The starting design is a nanobody that meets its target mainly through CDR3. Ile104 and Ala105 of that loop sit among the target's aromatic side chains, where helices meet strands, while Ile107 lies against the strands near the target's Phe78. CDR1 rests on the target's helix around Tyr157, and CDR2 reaches its Glu125. The target is an Activator of Hsp90 ATPase homologue 1/2-like C-terminal domain-containing protein from Cryobacterium.

Target sequence: MDVNSNLSPQRGRALGARSARSYTHGMERRQFSIEVAAPAAVVWSTMFDESTYRQWTSVFTPDSYFEGTWQPGTEIRFLGSSPEGAGSGMTGVFGVITDHRPYEFVAIEYQGQIVNDADDISSPEAQQLIGARESYTFVQNDGSTTVTIDVDTADNYDQILSELWPKGLAKLKELAEAAVARRQPDQP

Starting nanobody: QVQLQESGGGLVQAGGSLRLSCAASGTIPSNNVMGWYRQAPGKERELVASISSSGSTFYADSVKGRFTISRDNAKNTVYLQMNSLKPEDTAVYYCAVEIPIFSIAGIRLRYWGQGTQVTVSS

Structure prediction before any mutation:
Amino acid sequence: MDVNSNLSPQRGRALGARSARSYTHGMERRQFSIEVAAPAAVVWSTMFDESTYRQWTSVFTPDSYFEGTWQPGTEIRFLGSSPEGAGSGMTGVFGVITDHRPYEFVAIEYQGQIVNDADDISSPEAQQLIGARESYTFVQNDGSTTVTIDVDTADNYDQILSELWPKGLAKLKELAEAAVARRQPDQP
Amino acid sequence: QVQLQESGGGLVQAGGSLRLSCAASGTIPSNNVMGWYRQAPGKERELVASISSSGSTFYADSVKGRFTISRDNAKNTVYLQMNSLKPEDTAVYYCAVEIPIFSIAGIRLRYWGQGTQVTVSS
Repeated sequence: MDVNSNLSPQRGRALGARSARSYTHGMERRQFSIEVAAPAAVVWSTMFDESTYRQWTSVFTPDSYFEGTWQPGTEIRFLGSSPEGAGSGMTGVFGVITDHRPYEFVAIEYQGQIVNDADDISSPEAQQLIGARESYTFVQNDGSTTVTIDVDTADNYDQILSELWPKGLAKLKELAEAAVARRQPDQP
Repeated sequence: QVQLQESGGGLVQAGGSLRLSCAASGTIPSNNVMGWYRQAPGKERELVASISSSGSTFYADSVKGRFTISRDNAKNTVYLQMNSLKPEDTAVYYCAVEIPIFSIAGIRLRYWGQGTQVTVSS
């Protein structure tokens, strides 16, 4: 197994490659990227504004939303219900924002999961999640933005994430480019 | 790619028993929840029972004491033992696997089987 302690976006490597590995809490660091024909502010607002967040994340989970602010040091919750309501309660994950630089970077460290409206920090399933990191990097070049996602995952998630992240990012691209075509982005 | 293959459905008299099986193939993270849902004609699909990889179970009130869910982690297979069946248990039964995704982009991913008909005659 190769170990790579570099957790920042890769420099000089093939973009979108998932070759970098970090062994934190039995997890690997994975990277996904996409180029979006929109300014970083538009891509950022499309990703994190509630209405468009719901749209692009629906590739993963219907009815997903978040609760919390994006201020460093504060808690954030990512929530949703399964179709047909598995147990009828909300499921999700929660963590702490570790860095937030609008239009450039956001980072999260996960602290637990939510199962049927209850916080879970003690189950084997939750223990796998605690300490996992996720970050989003936005680099604008002219009128286009490259979005890079770095996420800690367990080894056996690779195939699933490799199928889903490109679809989620493609939806984000579609929404952001449509917003540019309509005029200005929905942000102050 | 996760694929689910169900078996064990059929026609049974009220009071009888059936055992459903569902094998999951493909790469499946060990941290998952397997379960059974059912959908009767004209009704919404409802959760019947679920079991986590660590063995935690849930049962709908309508089946408690009559149905037992179990799993074989080595075979990625979930079972539903259905005893004391009633006509109201008649439905298409669907196997599902839920996989948590540790990301702001998603919370849980669910894959469905094709369904197996269970018919309980009086």

Every structure and outcome here is computed, with no laboratory measurement behind it. Residues are numbered sequentially along each chain, not by an antibody scheme. Each mutant is built on the incumbent, the best design so far, and compared with it.

The binder's Ile28 in CDR1 only grazes the target's Asn156, and its Tyr111 in CDR3 only grazes Ile160. Do I28E and Y111D together make a better or a worse binder? A far worse one, by prediction. No reliable pose emerges. Two new negative charges may sit badly near a helix carrying the target's Glu163, but neither replacement can be blamed alone.

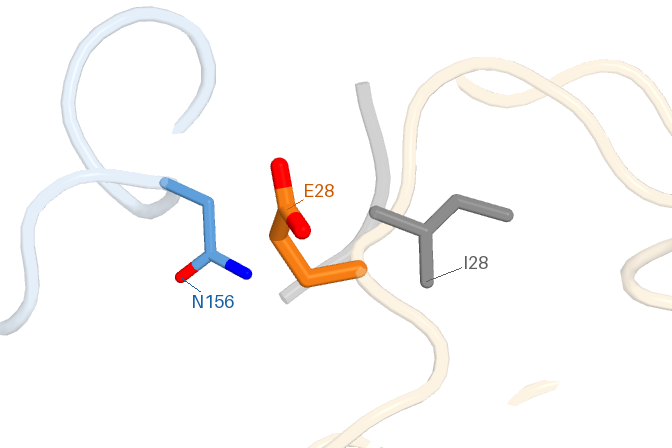
I28E beside the target's Asn156, with the mutant laid onto the earlier pose, the old side chain gray, the new one orange and target residues blue. Dashes in these pictures mark polar contacts in a single prediction; some don't hold up in repeat predictions, and the text doesn't count them.

The binder's Pro29 lies against the target's Asn156, Tyr157 and Ile160, and its Ser103 hydrogen-bonds to Glu134. Does binding get worse or better with P29A and S103P? Worse, the prediction says, and the pose is uncertain. Alanine offers less surface and proline has no hydroxyl to donate a hydrogen bond, so either could be responsible.

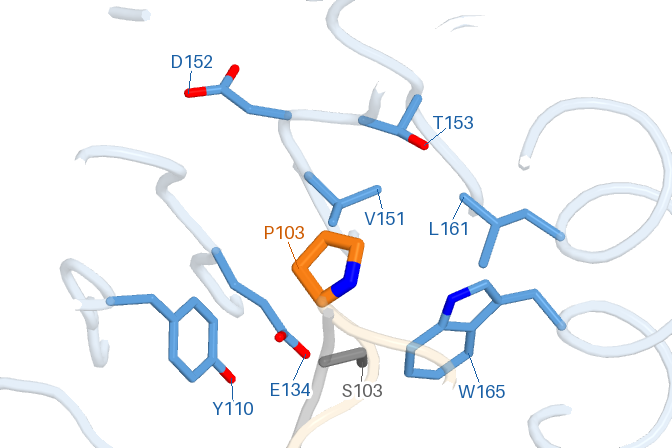
S103P with the target's Tyr110, Glu134, Leu161 and Trp165.

The binder's Ile104 makes backbone hydrogen bonds to the target's Tyr53, Tyr110 and Glu134, and packs against Phe78, Ile108, Glu134 and Tyr136. Where does I104P stand relative to the incumbent? Far behind in predicted binding, with no dependable pose. Proline lacks a backbone NH and restricts the loop's shape, which probably disrupts those hydrogen bonds.

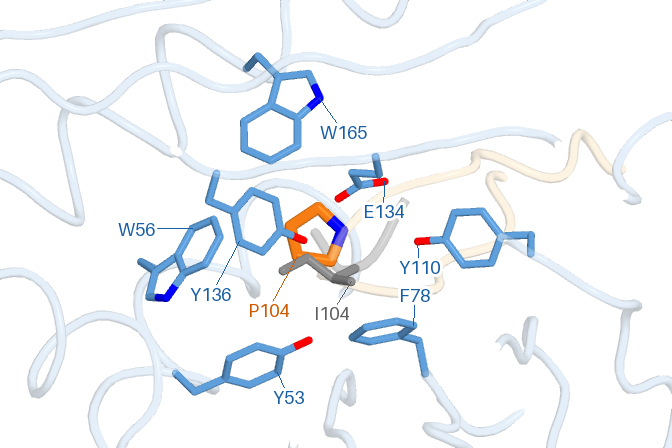
I104P among the target's Tyr53, Phe78, Tyr110, Glu134 and Tyr136.

In CDR3, Phe102 rests on the target's Leu129, and Leu109 on its Leu164. How would you characterise the effect of F102Y with L109A? Favourable: predicted binding improves, and this mutant becomes the incumbent. Tyr102 keeps Leu129, adds Val93 and hydrogen-bonds to Gln113, while Ala109 just brushes Phe60 and Leu164. Elsewhere, the binder's Arg108 gains a salt bridge to Asp63 and a hydrogen bond to the Ser81 backbone, and its Tyr111 bonds to Glu163, though its Ser54 lets go of Glu125. The new hydroxyl may help, but the credit belongs to the pair.

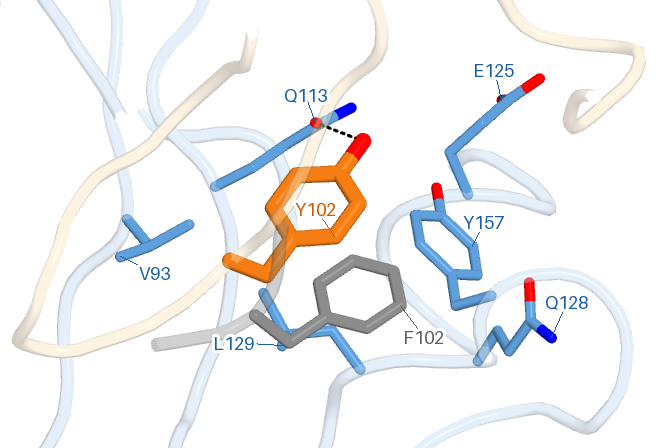
F102Y with the target's Val93, Gln113 and Leu129.

The binder's Tyr102 now touches the target's Val93, Gln113 and Leu129. Does Y102I raise, lower or preserve binding? It lowers predicted binding sharply, leaving no trustworthy pose. A short, branched side chain probably cannot cover the surface that the ring spans.

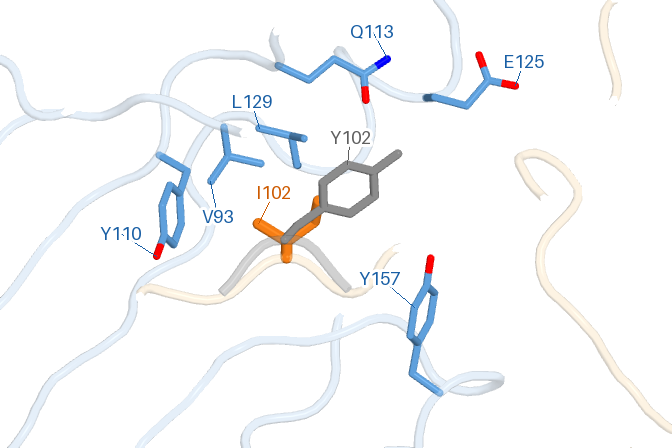
Y102I with the target's Val93, Gln113 and Leu129.

In the incumbent, Ile104 keeps its backbone bonds and packs against the target's Trp70, Phe78, Ile108, Glu134 and Tyr136. Does I104M give a better or a worse binder? A better one, as modelled, and it is carried forward. Met104 has the same packing partners and keeps the backbone bonds to the target's Tyr53 and Tyr110, losing that to Glu134. The binder's Tyr102 also gains contact with Tyr157. The contacts alone do not explain the gain, but a flexible, unbranched chain may fit this aromatic pocket more comfortably.

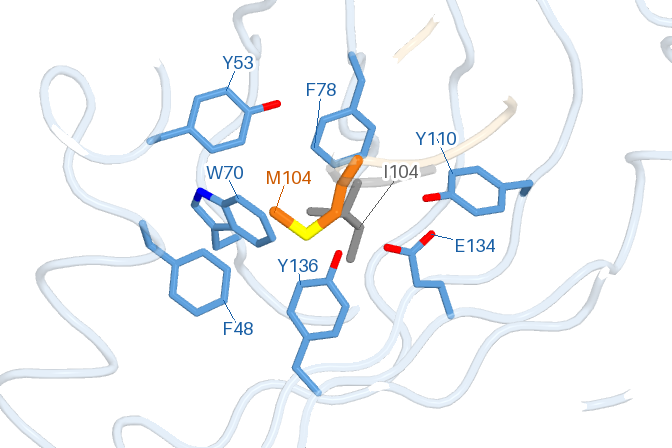
I104M among the target's Phe48, Tyr53, Trp70, Phe78 and Tyr136.

With Met104 in place, the binder's Tyr102 lies against the target's Gln113, Leu129 and Tyr157. Does binding get worse or better with Y102L? Much worse, according to the prediction. Leu102 retains only Leu129, the pose shifts, and the binder's Arg108 loses its salt bridge to Asp63. Hydrophobicity alone seems a poor substitute for a broad, flat ring.

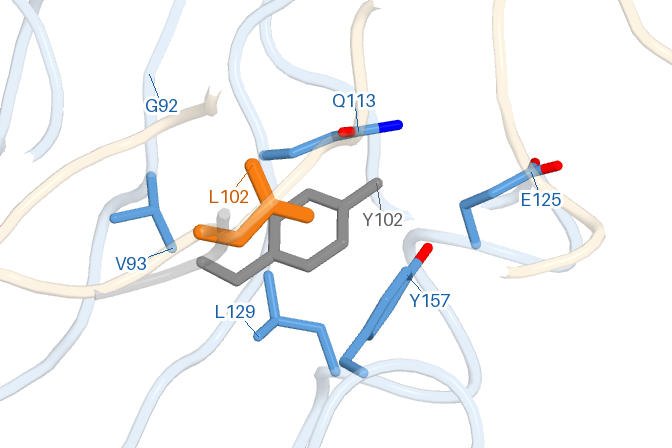
Y102L with the target's Gln113, Leu129 and Tyr157.

Take the same Tyr102, with the same partners. Where does Y102I stand against this incumbent, which carries Met104? Behind it in predicted binding. This time there is a pose, with Ile102 against the target's Tyr110 and Leu129, but Gln113 and Tyr157 are lost. Again the ring's reach appears to be missed.

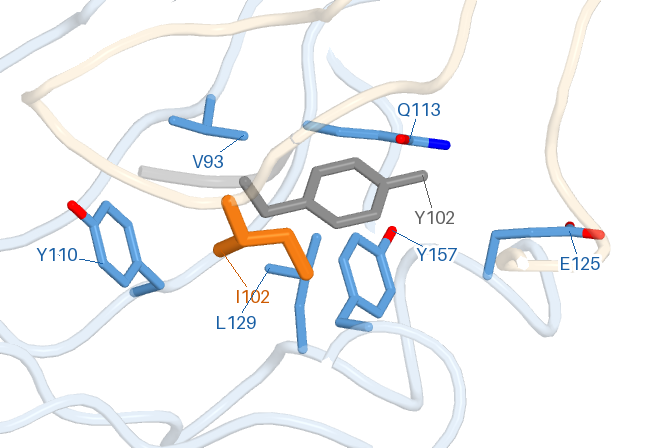
Y102I with the target's Tyr110, Gln113, Leu129 and Tyr157.

The binder's Ala109 makes only glancing contact with the target's Phe60 and Leu164. What is the effect of A109K? Favourable: computed binding improves, and Lys109 joins the incumbent. It packs against both residues and hydrogen-bonds to the backbone of the target's Val59. The binder's Met104 also reaches Met47, although its Tyr102 slips off Gln113 and Tyr157. Lysine probably suits this spot because its carbon chain can cover nonpolar surface while its amine finds a backbone carbonyl.

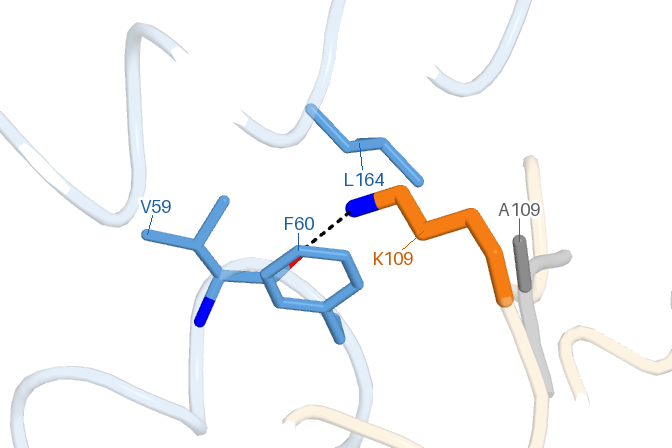
A109K with the target's Val59, Phe60 and Leu164.

Back in CDR1, Pro29 still sits on the target's Asn156, Tyr157 and Ile160. Does P29K raise, lower or preserve binding? It is predicted to lower it greatly, and no convincing pose is found. Proline's compact ring may both fit the helix and hold the loop in shape, which would also be consistent with the earlier mutant containing P29A.

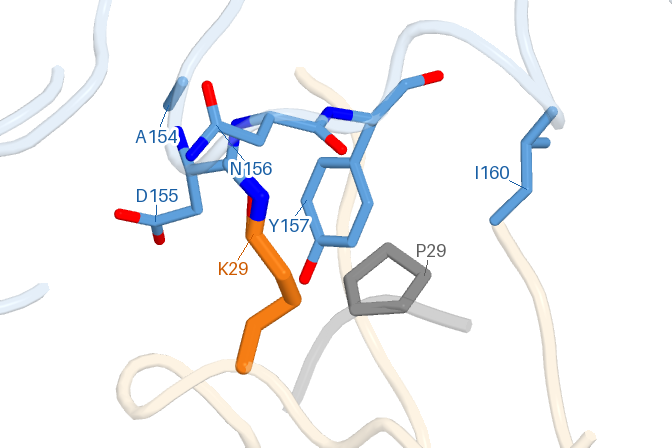
P29K with the target's Asn156, Tyr157 and Ile160.

The binder's Ala105 nestles against the target's Trp56, Phe60 and Trp165. Does A105W make a better or a worse binder? A far worse one in the model, which cannot place it with confidence. The target's rings probably leave room for a methyl group but not for an indole.

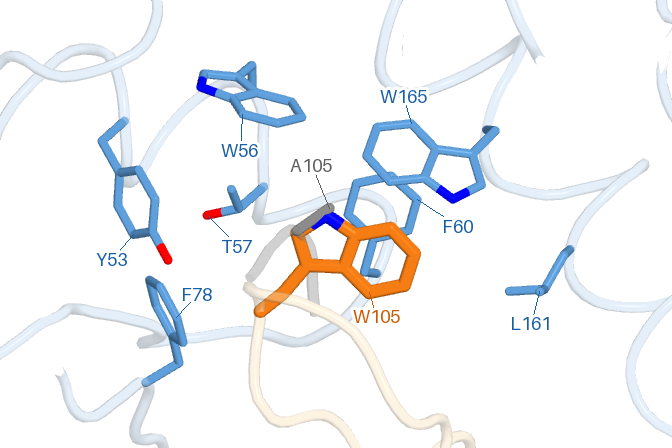
A105W among the target's Trp56, Phe60 and Trp165.

The binder's Tyr111 leans on the target's Glu163 and hydrogen-bonds to it. Does binding get worse or better with Y111F? Worse, by prediction. Phe111 holds no lasting contact with the target, although the binder's Phe58 picks up Gly85. Only the hydroxyl has gone, so its hydrogen bond is probably what ties this ring to the helix.

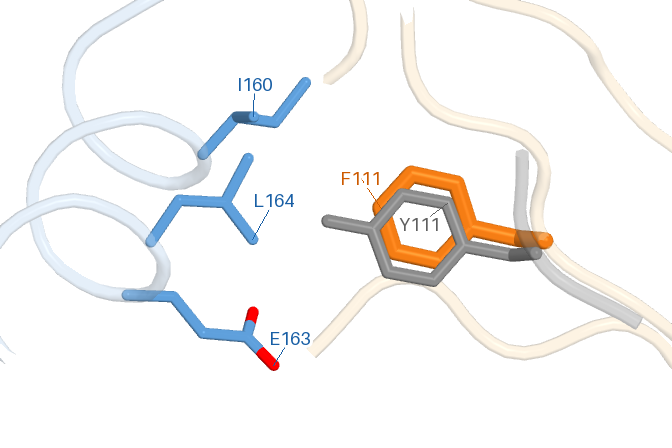
Y111F with the target's Ile160, Glu163 and Leu164.

In the present incumbent, Tyr102 covers the target's Val93 and Leu129. Where does Y102G stand? Far behind, as computed. Gly102 scarcely reaches Val93. The binder's Ile101 gains Leu161, but its Thr27, Leu47 and Met104 lose contacts with Gln159, Glu84 and Met47 respectively. Removing the ring sacrifices packing and probably loosens the loop.

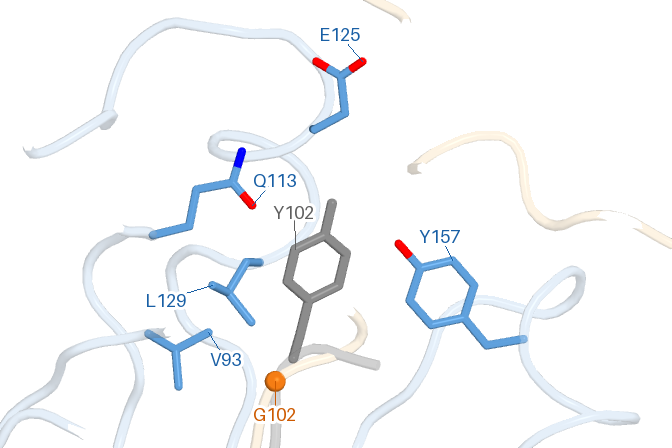
Y102G with the target's Val93, Leu129 and Tyr157.

Pro100 in CDR3 makes a backbone hydrogen bond to the target's Tyr157. How would you characterise P100L? Strongly unfavourable: predicted binding suffers. Leu100 keeps that bond, and the binder's Arg110 even gains a salt bridge to Glu84, but its Leu47, Met104 and Ile107 lose Glu84, Met47 and Phe78 respectively. Proline's likely job is to brace the loop so that other side chains seat properly.

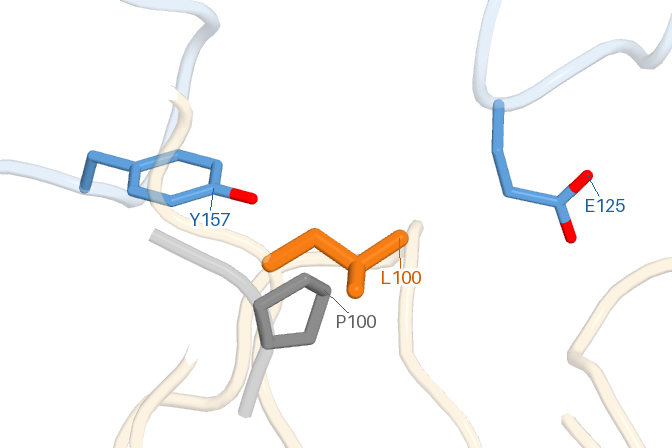
P100L with the target's Glu125 and Tyr157.

The binder's Arg110 rests against Pro83 in a target loop. Does R110K raise, lower or preserve binding? It raises predicted binding, and this mutant takes over as incumbent. Lys110 merely skims the target's Glu84. The binder's Phe58 gains Gly85, and its Tyr111 stops packing against Glu163 while keeping the hydrogen bond. These contacts offer no clear explanation, though a slimmer side chain might let the surfaces settle together.

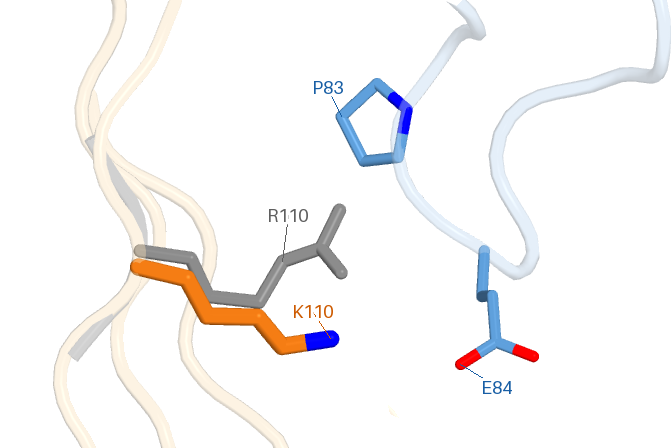
R110K with the target's Pro83 and Glu84.

Ala105 of the binder remains among the target's Trp56, Phe60 and Trp165. Does A105V give a better or a worse binder? A worse one, the model predicts. Val105 touches the same rings, and the binder's Tyr102 regains its hydrogen bond to Gln113, so no lost contact accounts for the result. Taken with tryptophan's larger penalty, it suggests crowding.

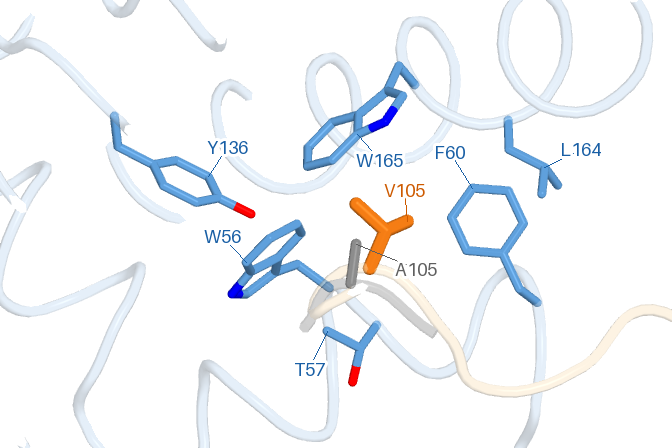
A105V among the target's Trp56, Phe60 and Trp165.

The best design overall is therefore the incumbent produced by R110K. Relative to the start it carries F102Y, I104M, L109K and R110K, and it is predicted to bind far better, with a confidently modelled interface.

Final nanobody: QVQLQESGGGLVQAGGSLRLSCAASGTIPSNNVMGWYRQAPGKERELVASISSSGSTFYADSVKGRFTISRDNAKNTVYLQMNSLKPEDTAVYYCAVEIPIYSMAGIRKKYWGQGTQVTVSS

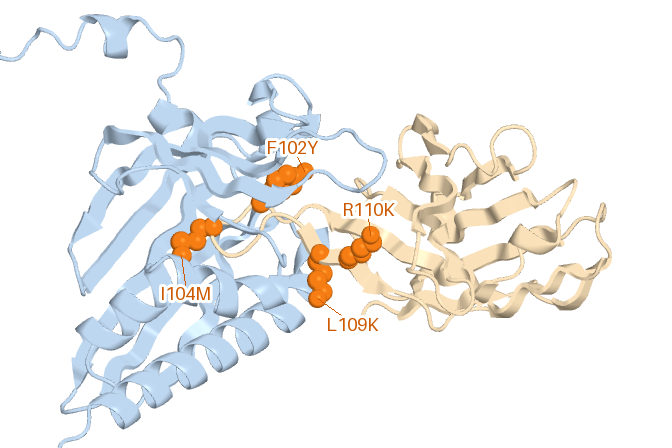
The final complex, with the target pale blue, the binder pale orange and the side chains that differ from the start as orange spheres.

What, then, does this target want? The predictions favour an interface carried by CDR3. Binder position 104 prefers a flexible hydrophobe, methionine, in the pocket lined by the target's Met47, Phe48, Trp70, Phe78 and Tyr136, with its backbone free to hydrogen-bond. Position 105 needs to stay as small as alanine, and 102 needs an aromatic ring over the target's Leu129. Lysine suits 109, where it combines packing with a bond to the target's backbone, and is preferred to arginine at 110 for less clear reasons. Tyrosine at 111 supplies a hydroxyl for the target's Glu163. The binder's Ser103, Ile107 and Arg108 also make close contacts, though none is tested alone.

The predictions favour keeping the binder's prolines at 29 and 100, and avoiding proline at 104, bulk at 105, aliphatic side chains or glycine at 102, and the pairing of acidic residues at 28 and 111.